# Changing an antibody Fv against the ATP-cone domain of 2-phosphoglycerate kinase

The target is the ATP-cone domain of 2-phosphoglycerate kinase from Methanocaldococcus jannaschii.

Target sequence: NDIIVRGKSYEMPFSKGILARSLTAAGLKPSIAYRIAWDIYEMLKKENIRVIDKADLRRRVYYYLISKNYDEVAKKYLLWRMVLGRRP

Starting Fv, with its heavy chain (HC) and light chain (LC) each numbered sequentially: VH: QVQLVQSGAEVKKPGSSVKVSCKASGYTNTNYMLNWVRQAPGQGLEYLGIIFLSNDYINYNEKFKGRVTITADKSTSTAYMELSSLRSEDTAVYYCARGSPFPTPESDALDVWGQGTMVTVSS VL: DVVMTQSPLSLPVTLGQPASISCRSSQSHLPDDFLNYLYWFQQRPGQSPRRLIYQESKRASGVPDRFSGSGSGTDFTLKISRVEAEDVGVYYCMQEVLLQYTFGQGTKLEIK

Predicted complex (target, then binder):
Amino acid sequence: NDIIVRGKSYEMPFSKGILARSLTAAGLKPSIAYRIAWDIYEMLKKENIRVIDKADLRRRVYYYLISKNYDEVAKKYLLWRMVLGRRP
Amino acid sequence: QVQLVQSGAEVKKPGSSVKVSCKASGYTNTNYMLNWVRQAPGQGLEYLGIIFLSNDYINYNEKFKGRVTITADKSTSTAYMELSSLRSEDTAVYYCARGSPFPTPESDALDVWGQGTMVTVSS
Amino acid sequence: DVVMTQSPLSLPVTLGQPASISCRSSQSHLPDDFLNYLYWFQQRPGQSPRRLIYQESKRASGVPDRFSGSGSGTDFTLKISRVEAEDVGVYYCMQEVLLQYTFGQGTKLEIK
Repeated sequence: NDIIVRGKSYEMPFSKGILARSLTAAGLKPSIAYRIAWDIYEMLKKENIRVIDKADLRRRVYYYLISKNYDEVAKKYLLWRMVLGRRP
Repeated sequence: QVQLVQSGAEVKKPGSSVKVSCKASGYTNTNYMLNWVRQAPGQGLEYLGIIFLSNDYINYNEKFKGRVTITADKSTSTAYMELSSLRSEDTAVYYCARGSPFPTPESDALDVWGQGTMVTVSS
Repeated sequence: DVVMTQSPLSLPVTLGQPASISCRSSQSHLPDDFLNYLYWFQQRPGQSPRRLIYQESKRASGVPDRFSGSGSGTDFTLKISRVEAEDVGVYYCMQEVLLQYTFGQGTKLEIK
């Protein structure tokens, strides 16, 4: 509700849970994945971002993971393909 | 306010190495990246690599992997780029440039540039 | 690897007239959600480059509104609506893909 993620043909609310699940699939412990998802949400809120393109969100997550010494997870996060029901 | 100051010009012989420094000042945090870009005389810009100052993560242009070494000293806010096995075609101005992970009108990739360091490779 | 092709490479322009610079990326097969941003830089004679446009069409702080960027996919354009004397210099496009930055060859803008 606070932040909308915009894809090519759809929009959906930003979800810390969905992001954390994507990060866990990329190799992070669930507790760390949720902390990072919360950090990303708070950064977007502080910047007063209400709509963010999916690509821009993924770039921010990628750079944040690298800055936190999770560079292998960052690579997997960008290469991970989501099947129906495993959305980021 | 934010400034990148580079070391002075160098003249080198083929086969040697050069190490260029880039000192950042006016920053209040270290959550940014420094990039190295070069420009041969009368030619365009060419990317060499990037270092994250928060954790020393480095990514190189594949064309230069093995010849370029990027390092940083966080205590002095200084990054270094060393190019080995110099050839005459390495004659160029070498720039450092700041990047930020978050695009804004004020900051993003390559948003602040150093003054450049001329490296001349000649016999 | 990515190749960025600019045209024209030399652009003489009469003061007050519009100018247009094209940039084409060889990168056509990246997934839509990869990090592949397009930038424009200006390098005035004797100076370091400076950022003009980020994310294809957004102006950097302090850049006059006579500069605009557009394009999508592999084709991008920088336009100057009315060229001024201070616009002399070389203009570069650059594409970022996964922390790899590729510059075009540059377009030298001169006042005719």

Every structure and every shift in binding described here is a prediction, not a measurement.

## Step 1: F to Y at HC position 52

What does adding a hydroxyl to this CDR-H2 ring do?

Result: Predicted affinity falls. HC F52 rests against target I66 and S67 at the end of a helix, whereas the tyrosine variant cannot be placed reliably. A hydroxyl may be hard to accommodate there. The starting design remains the parent, on which the next change is made.

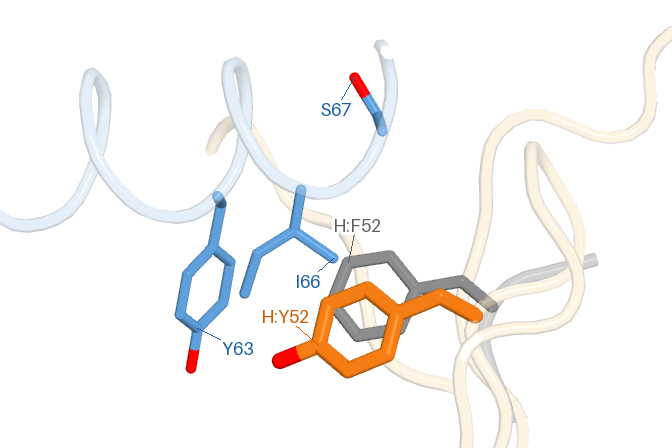
F to Y at HC position 52, overlaid on the parent's pose, with the old side chain gray, the new one orange and target Y63, I66 and S67 blue. These views use one predicted model apiece and draw its polar contacts as dashes; a bond that most other predictions lack is treated as absent in the text.

## Step 2: M to Q at HC position 33, F to E at HC 102, L to F at LC 99

How do two more polar side chains and a new aromatic ring fare together?

Result: They lower predicted affinity and are dropped. In the parent, HC M33 meets target Y63, HC F102 meets target M43 and R60, and LC L99 meets target Y62 and Y63. The variant has no dependable modelled position. Lost hydrophobic contact is a plausible cause, but no single change can be blamed.

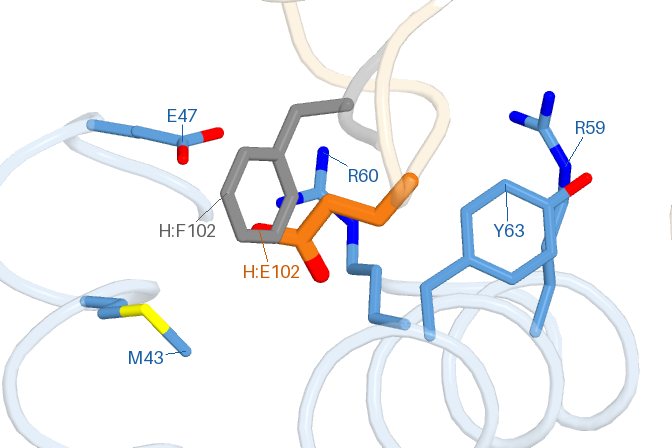
F to E at HC position 102, overlaid on the parent's pose near target M43, E47 and R60.

## Step 3: F to W at HC position 52, S to H at HC 54, Y to V at HC 57

What happens when two CDR-H2 side chains grow and another shrinks?

Result: Predicted affinity falls sharply, so the parent stays. HC F52 and Y57 share target I66, with HC Y57 also reaching target D71, while HC S54 grazes target S67. How the variant would sit is unclear, though redistributing so much bulk probably spoils the fit.

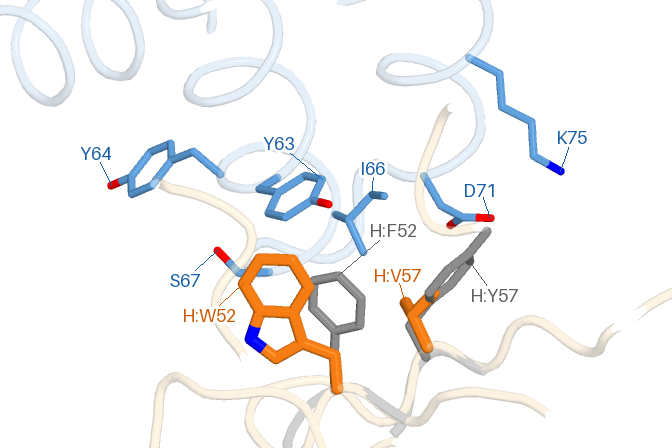
F to W at HC position 52 and Y to V at HC 57, overlaid on the parent's pose near target I66, S67 and D71.

## Step 4: P to E at LC position 31, L to G at LC 98

What comes of adding an acid to CDR-L1 and removing a side chain from CDR-L3?

Result: Predicted affinity rises, and this variant becomes the parent. LC P31 has no consistent contact, while LC E31 just reaches target R86. LC G98 gives up the leucine's packing against target L78, only skimming that residue and target Y62 and Y63. Nearby, LC Y101 gains a hydrogen bond to target Y63. That bond or attraction to the arginine may outweigh the lost packing, but the two changes cannot be separated.

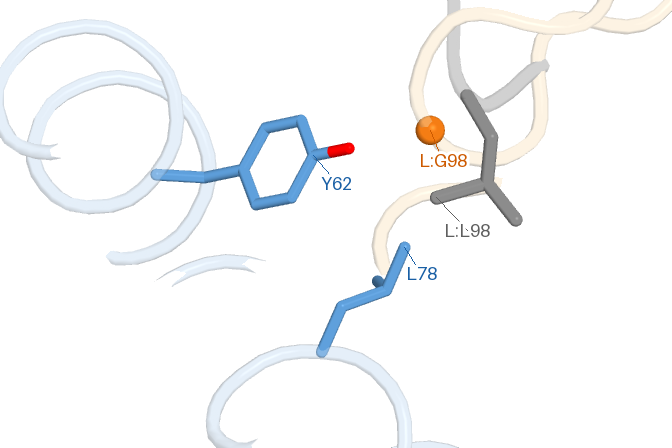
L to G at LC position 98, beside target Y62 and L78.

## Step 5: F to L at HC position 102

Can leucine stand in for this CDR-H3 ring?

Result: Predicted affinity drops, and the phenylalanine stays. HC F102 lies against target M43 and R60, whereas HC L102 meets target E47 instead. HC F52 also loses contact with target Y63, although HC N55 gains contact with target N69. A broad, flat ring probably covers the methionine and the arginine's long side chain better than leucine can.

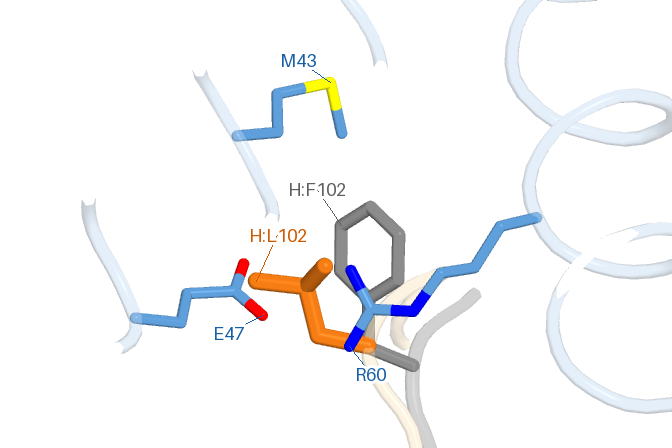
F to L at HC position 102, with target M43, E47 and R60.

## Step 6: D to G at HC position 111, F to P at LC 34, Y to L at LC 37

How does the Fv respond to replacing a CDR-H3 acid and two CDR-L1 aromatics?

Result: There is a steep fall in predicted affinity, and nothing carries forward. In the parent, LC F34 contacts target R81 and M82, while LC Y37 leans on target R59 and hydrogen-bonds to the backbone of target A55. HC D111 makes no lasting contact. The variant's placement is uncertain; since proline restricts a backbone and glycine loosens it, altered loop shapes are one possible cause.

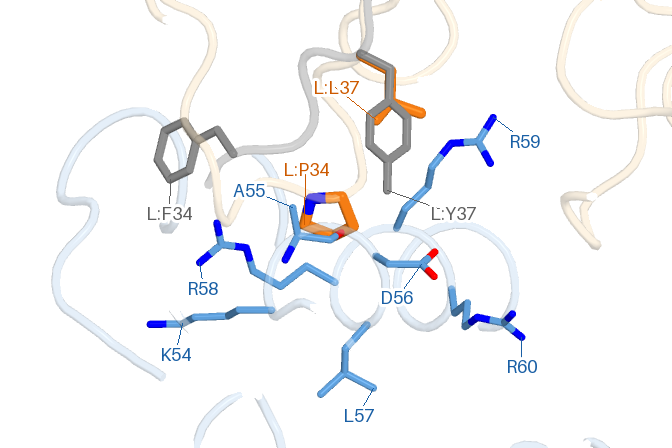
F to P at LC position 34 and Y to L at LC 37, overlaid on the parent's pose along target K54 to R60.

## Step 7: P to A at HC position 103, L to I at LC 35, G to P at LC 98

What if CDR-H3 gives up a proline, CDR-L3 acquires one, and a CDR-L1 leucine becomes isoleucine?

Result: Predicted affinity goes up, and all three changes enter the parent. LC P98 settles against target Y62 and L78, which glycine only brushes. LC I35 keeps the leucine's contact with target R59 but trades target Y62 and L78 for A55. HC position 103 stays peripheral, moving from target D56 and R59 toward E47.

Elsewhere, HC F102 gains contact with target Y63 and Y64, while the hydrogen bonds from LC Y37 to target A55 and from LC Y101 to target Y63 disappear. Better nonpolar packing may explain the gain, though this step isolates no change.

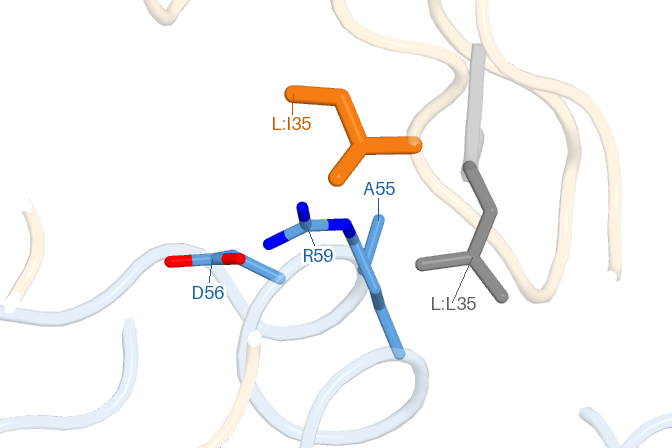
L to I at LC position 35, with the old binder overlaid on the new pose near target A55, D56 and R59.

## Step 8: N to S at HC position 55, D to G at HC 108

What is the effect of trimming these two polar side chains?

Result: Predicted affinity plunges, so the parent is kept. HC N55 hydrogen-bonds to target N69 and the backbone of target I66 and S67; serine merely rests against target S67. HC D108 forms a salt bridge with target R59 that glycine cannot make. Both losses probably contribute.

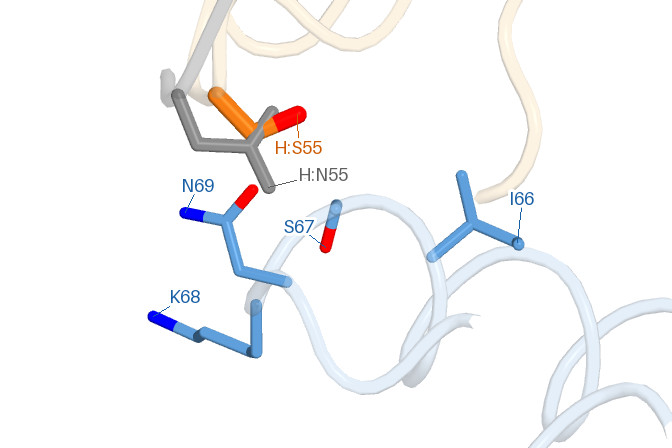
N to S at HC position 55, beside target I66, S67, K68 and N69.

## Step 9: F to Y at HC position 52

How does the change from step 1 fare in the current parent?

Result: This time predicted affinity falls a long way, and phenylalanine is retained. HC F52 now contacts target Y63 as well as I66 and S67, and the tyrosine variant again lacks a trustworthy pose. Two falls in different parents suggest that this site offers the hydroxyl too little room or no bonding partner.

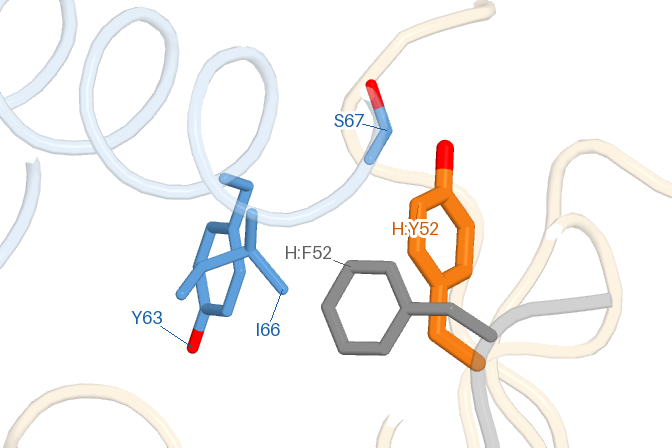
F to Y at HC position 52, with target Y63, I66 and S67.

## Step 10: M to Q at HC position 33, Y to L at LC 37

What happens when these changes from steps 2 and 6 are paired?

Result: Predicted affinity holds about level, and the parent stays. HC Q33 contacts target Y63 as methionine does. LC L37 keeps the contact with target R59 but loses the tyrosine's hydrogen bond to target D56. New hydrogen bonds, from LC Q55 to target D56 and from the HC P101 backbone to target R60, may compensate. This hints that other changes drive the falls in steps 2 and 6, although the parents differ.

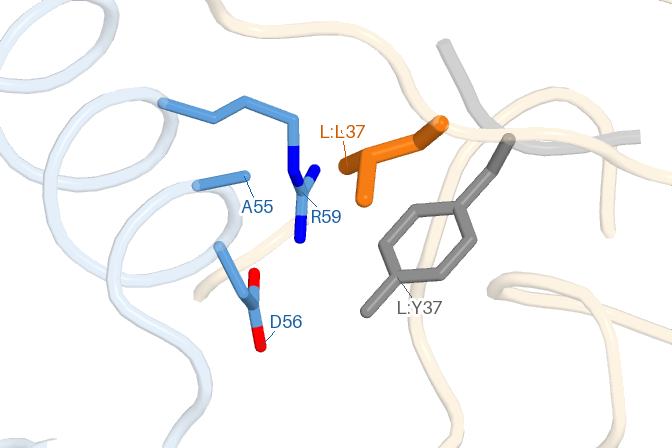
Y to L at LC position 37, near target A55, D56 and R59.

## Step 11: D to K at LC position 33

Does reversing this CDR-L1 charge matter?

Result: Predicted affinity is essentially unchanged, and the lysine is not adopted. LC D33 lies against target R58 and hydrogen-bonds to it through its own backbone, while LC K33 only grazes target A55. The acid forms no salt bridge in this parent, which may be why its charge is dispensable.

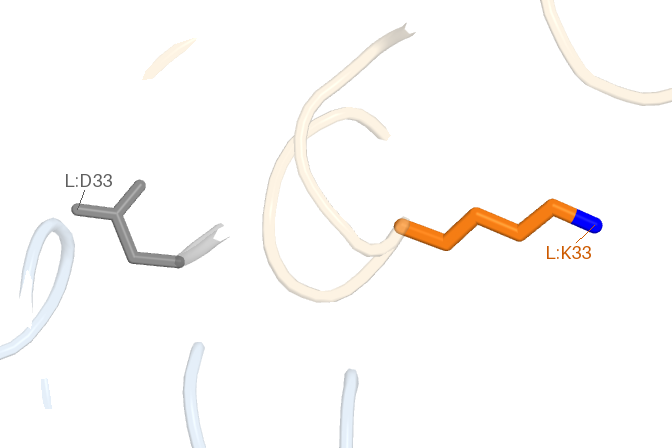
D to K at LC position 33, with the old binder overlaid on the new pose and no target residue near enough to draw.

## Step 12: N to D at HC position 55, Y to I at LC 39

What follows from turning an amide into an acid and a tyrosine into isoleucine?

Result: Predicted affinity drops steeply, and both changes are discarded. In the parent, HC N55 bonds to target N69 and the backbone of target I66 and S67, while LC Y39 hydrogen-bonds to target R59. No reliable pose emerges for the variant, but chemistry suggests two causes: aspartate cannot donate hydrogen bonds to backbone carbonyls, and isoleucine has no hydroxyl to offer the arginine.

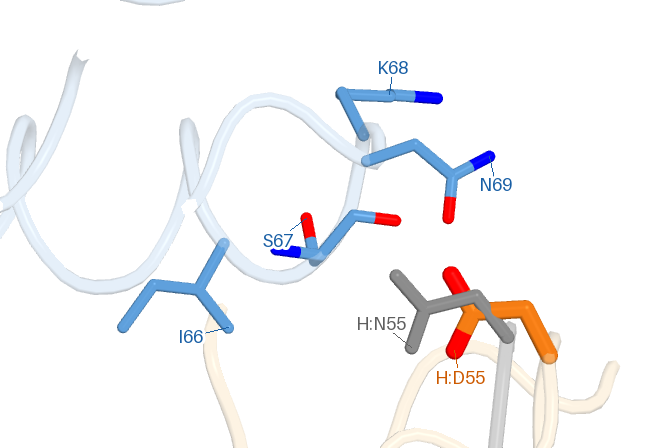
N to D at HC position 55, overlaid on the parent's pose beside target I66 to N69.

## Step 13: P to L at HC position 101

How does leucine compare with proline at this point in CDR-H3?

Result: It raises predicted affinity and joins the parent. Both residues contact target Y63, so the visible differences lie elsewhere. HC F102 leaves target Y63 and picks up target I40 and E47, and the HC P105 backbone gains a hydrogen bond to target R60. CDR-L1 loses some contact with target A55 and R59. Removing the proline's constraint may let CDR-H3 settle more closely onto the helices.

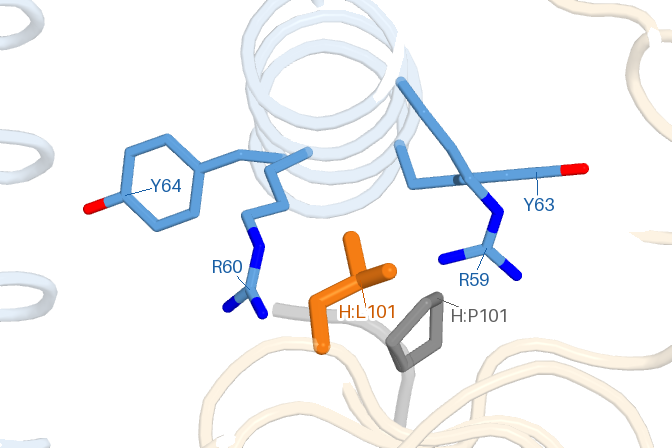
P to L at HC position 101, with target R59, R60, Y63 and Y64.

## Step 14: F to D at HC position 102, A to E at HC 109, E to Q at LC 96

What if CDR-H3 gains two acids while CDR-L3 gives one up?

Result: Predicted affinity falls heavily, leaving the parent in place. HC F102 normally sits among target I40, M43, E47 and R60, and HC A109 just reaches target R59. LC E96 forms a salt bridge with that arginine and a hydrogen bond with target Y63. The variant cannot be positioned with confidence. A short acid probably suits the partly nonpolar patch beside target E47 poorly, and neutralizing LC E96 may add to the cost.

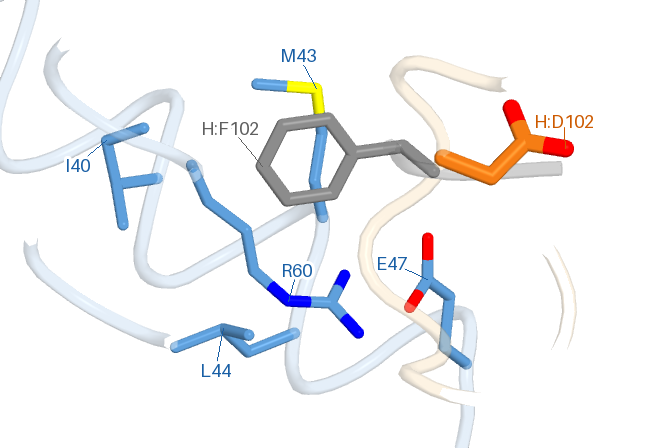
F to D at HC position 102, overlaid on the parent's pose among target I40, M43, L44, E47 and R60.

## Step 15: D to E at LC position 33, F to E at LC 34

How do neighboring glutamates fare in CDR-L1?

Result: Predicted affinity declines, and neither is kept. LC E33 contacts target K8 in place of the aspartate's partners, target K54 and R58. LC E34 exchanges the ring's contact with target R81 for a salt bridge with target K54. Meanwhile LC I35 shifts from target R59 and Y62 to D53 and A55, and HC D108 comes near the like-charged target D56. The new salt bridge apparently does not repay this rearrangement.

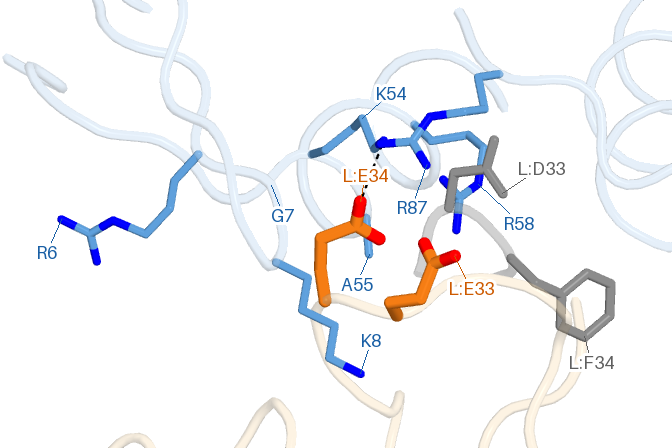
D to E at LC position 33 and F to E at LC 34, with the old binder overlaid on the new pose near target K8, K54 and R58.

## Step 16: P to G at LC position 98

What does returning to the glycine of step 4 do?

Result: Predicted affinity falls sharply, so proline stays. LC P98 fits against target Y62 and L78, while glycine only skims target Y62 and Y63. CDR-H3 also loses contacts, including HC F102 with target I40 and the HC P105 backbone bond to target R60. Proline probably supplies both nonpolar surface and loop stiffness. This single change supports a role for it in step 7, and shows that glycine's presence in an improved variant does not make it the best choice.

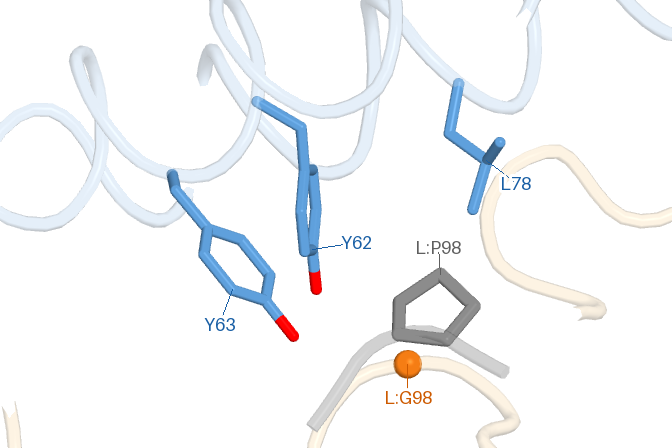
P to G at LC position 98, beside target Y62, Y63 and L78.

## Step 17: N to S at HC position 55, E to Q at LC 96, Y to L at LC 101

What happens when changes from steps 8 and 14 meet a new CDR-L3 leucine?

Result: Predicted affinity goes down, and the parent stands. HC S55 keeps the hydrogen bond to the backbone of target I66 but lacks asparagine's bonds to target S67 and N69. LC Q96 loses the salt bridge with target R59 and the hydrogen bond to target Y63, and LC L101 loses the tyrosine's faint contact with both. The missing polar interactions are the likely cause.

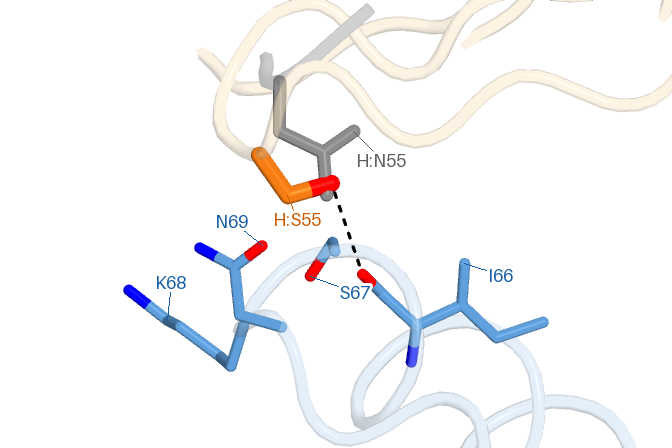
N to S at HC position 55, with target I66, S67, K68 and N69.

## Step 18: Y to D at HC position 57

Can a small acid take the place of this CDR-H2 ring?

Result: The fall in predicted affinity is large, and tyrosine is kept. HC Y57 lies across target I66 and D71, while the variant's placement is unresolved. Aspartate would plausibly uncover the isoleucine and repel the target's acid.

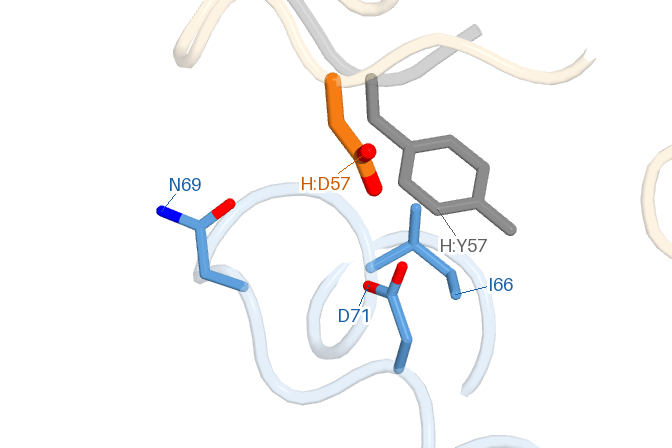
Y to D at HC position 57, overlaid on the parent's pose near target I66, N69 and D71.

## The final design

The best design overall is the one from step 13: VH: QVQLVQSGAEVKKPGSSVKVSCKASGYTNTNYMLNWVRQAPGQGLEYLGIIFLSNDYINYNEKFKGRVTITADKSTSTAYMELSSLRSEDTAVYYCARGSLFATPESDALDVWGQGTMVTVSS VL: DVVMTQSPLSLPVTLGQPASISCRSSQSHLEDDFINYLYWFQQRPGQSPRRLIYQESKRASGVPDRFSGSGSGTDFTLKISRVEAEDVGVYYCMQEVPLQYTFGQGTKLEIK

It carries P to L at HC position 101, P to A at HC 103, P to E at LC 31, L to I at LC 35 and L to P at LC 98. Its predicted affinity is far above that of the start, and its interface is modelled with moderate confidence.

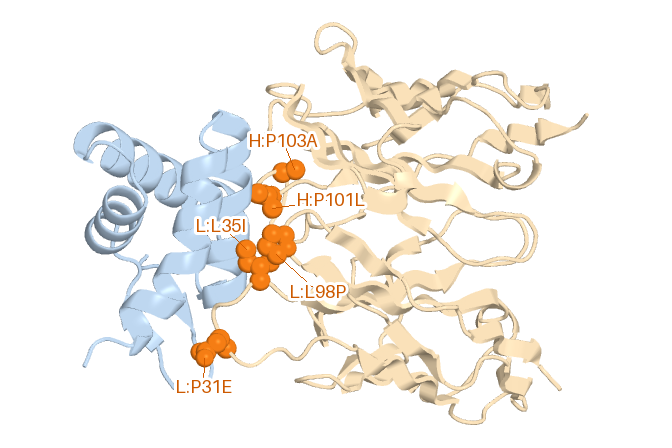
The whole final complex, with the target pale blue, the binder pale orange and side chains that differ from the start as orange spheres.

## What this target wants from a binder

The predictions favor nonpolar cover for the helical surface around target Y62, Y63, I66 and L78. Single changes support phenylalanine at HC 52, tyrosine at HC 57, leucine at HC 101 and proline at LC 98. They also support phenylalanine at HC 102, against target I40, M43, E47 and R60.

Specific polar partners appear to matter too, though that evidence comes from combined changes. The models favor asparagine at HC 55 for the backbone of target I66 and S67, and acids at HC 108 and LC 96 for target R59. HC 33, LC 33 and LC 37 look more tolerant.

For predicted affinity, avoid a hydroxyl on the HC 52 ring, a smaller side chain at HC 102 and glycine in place of LC P98. Avoid trading contacting aromatics for acids as well: every variant that does so fares worse, even the one that gains a salt bridge.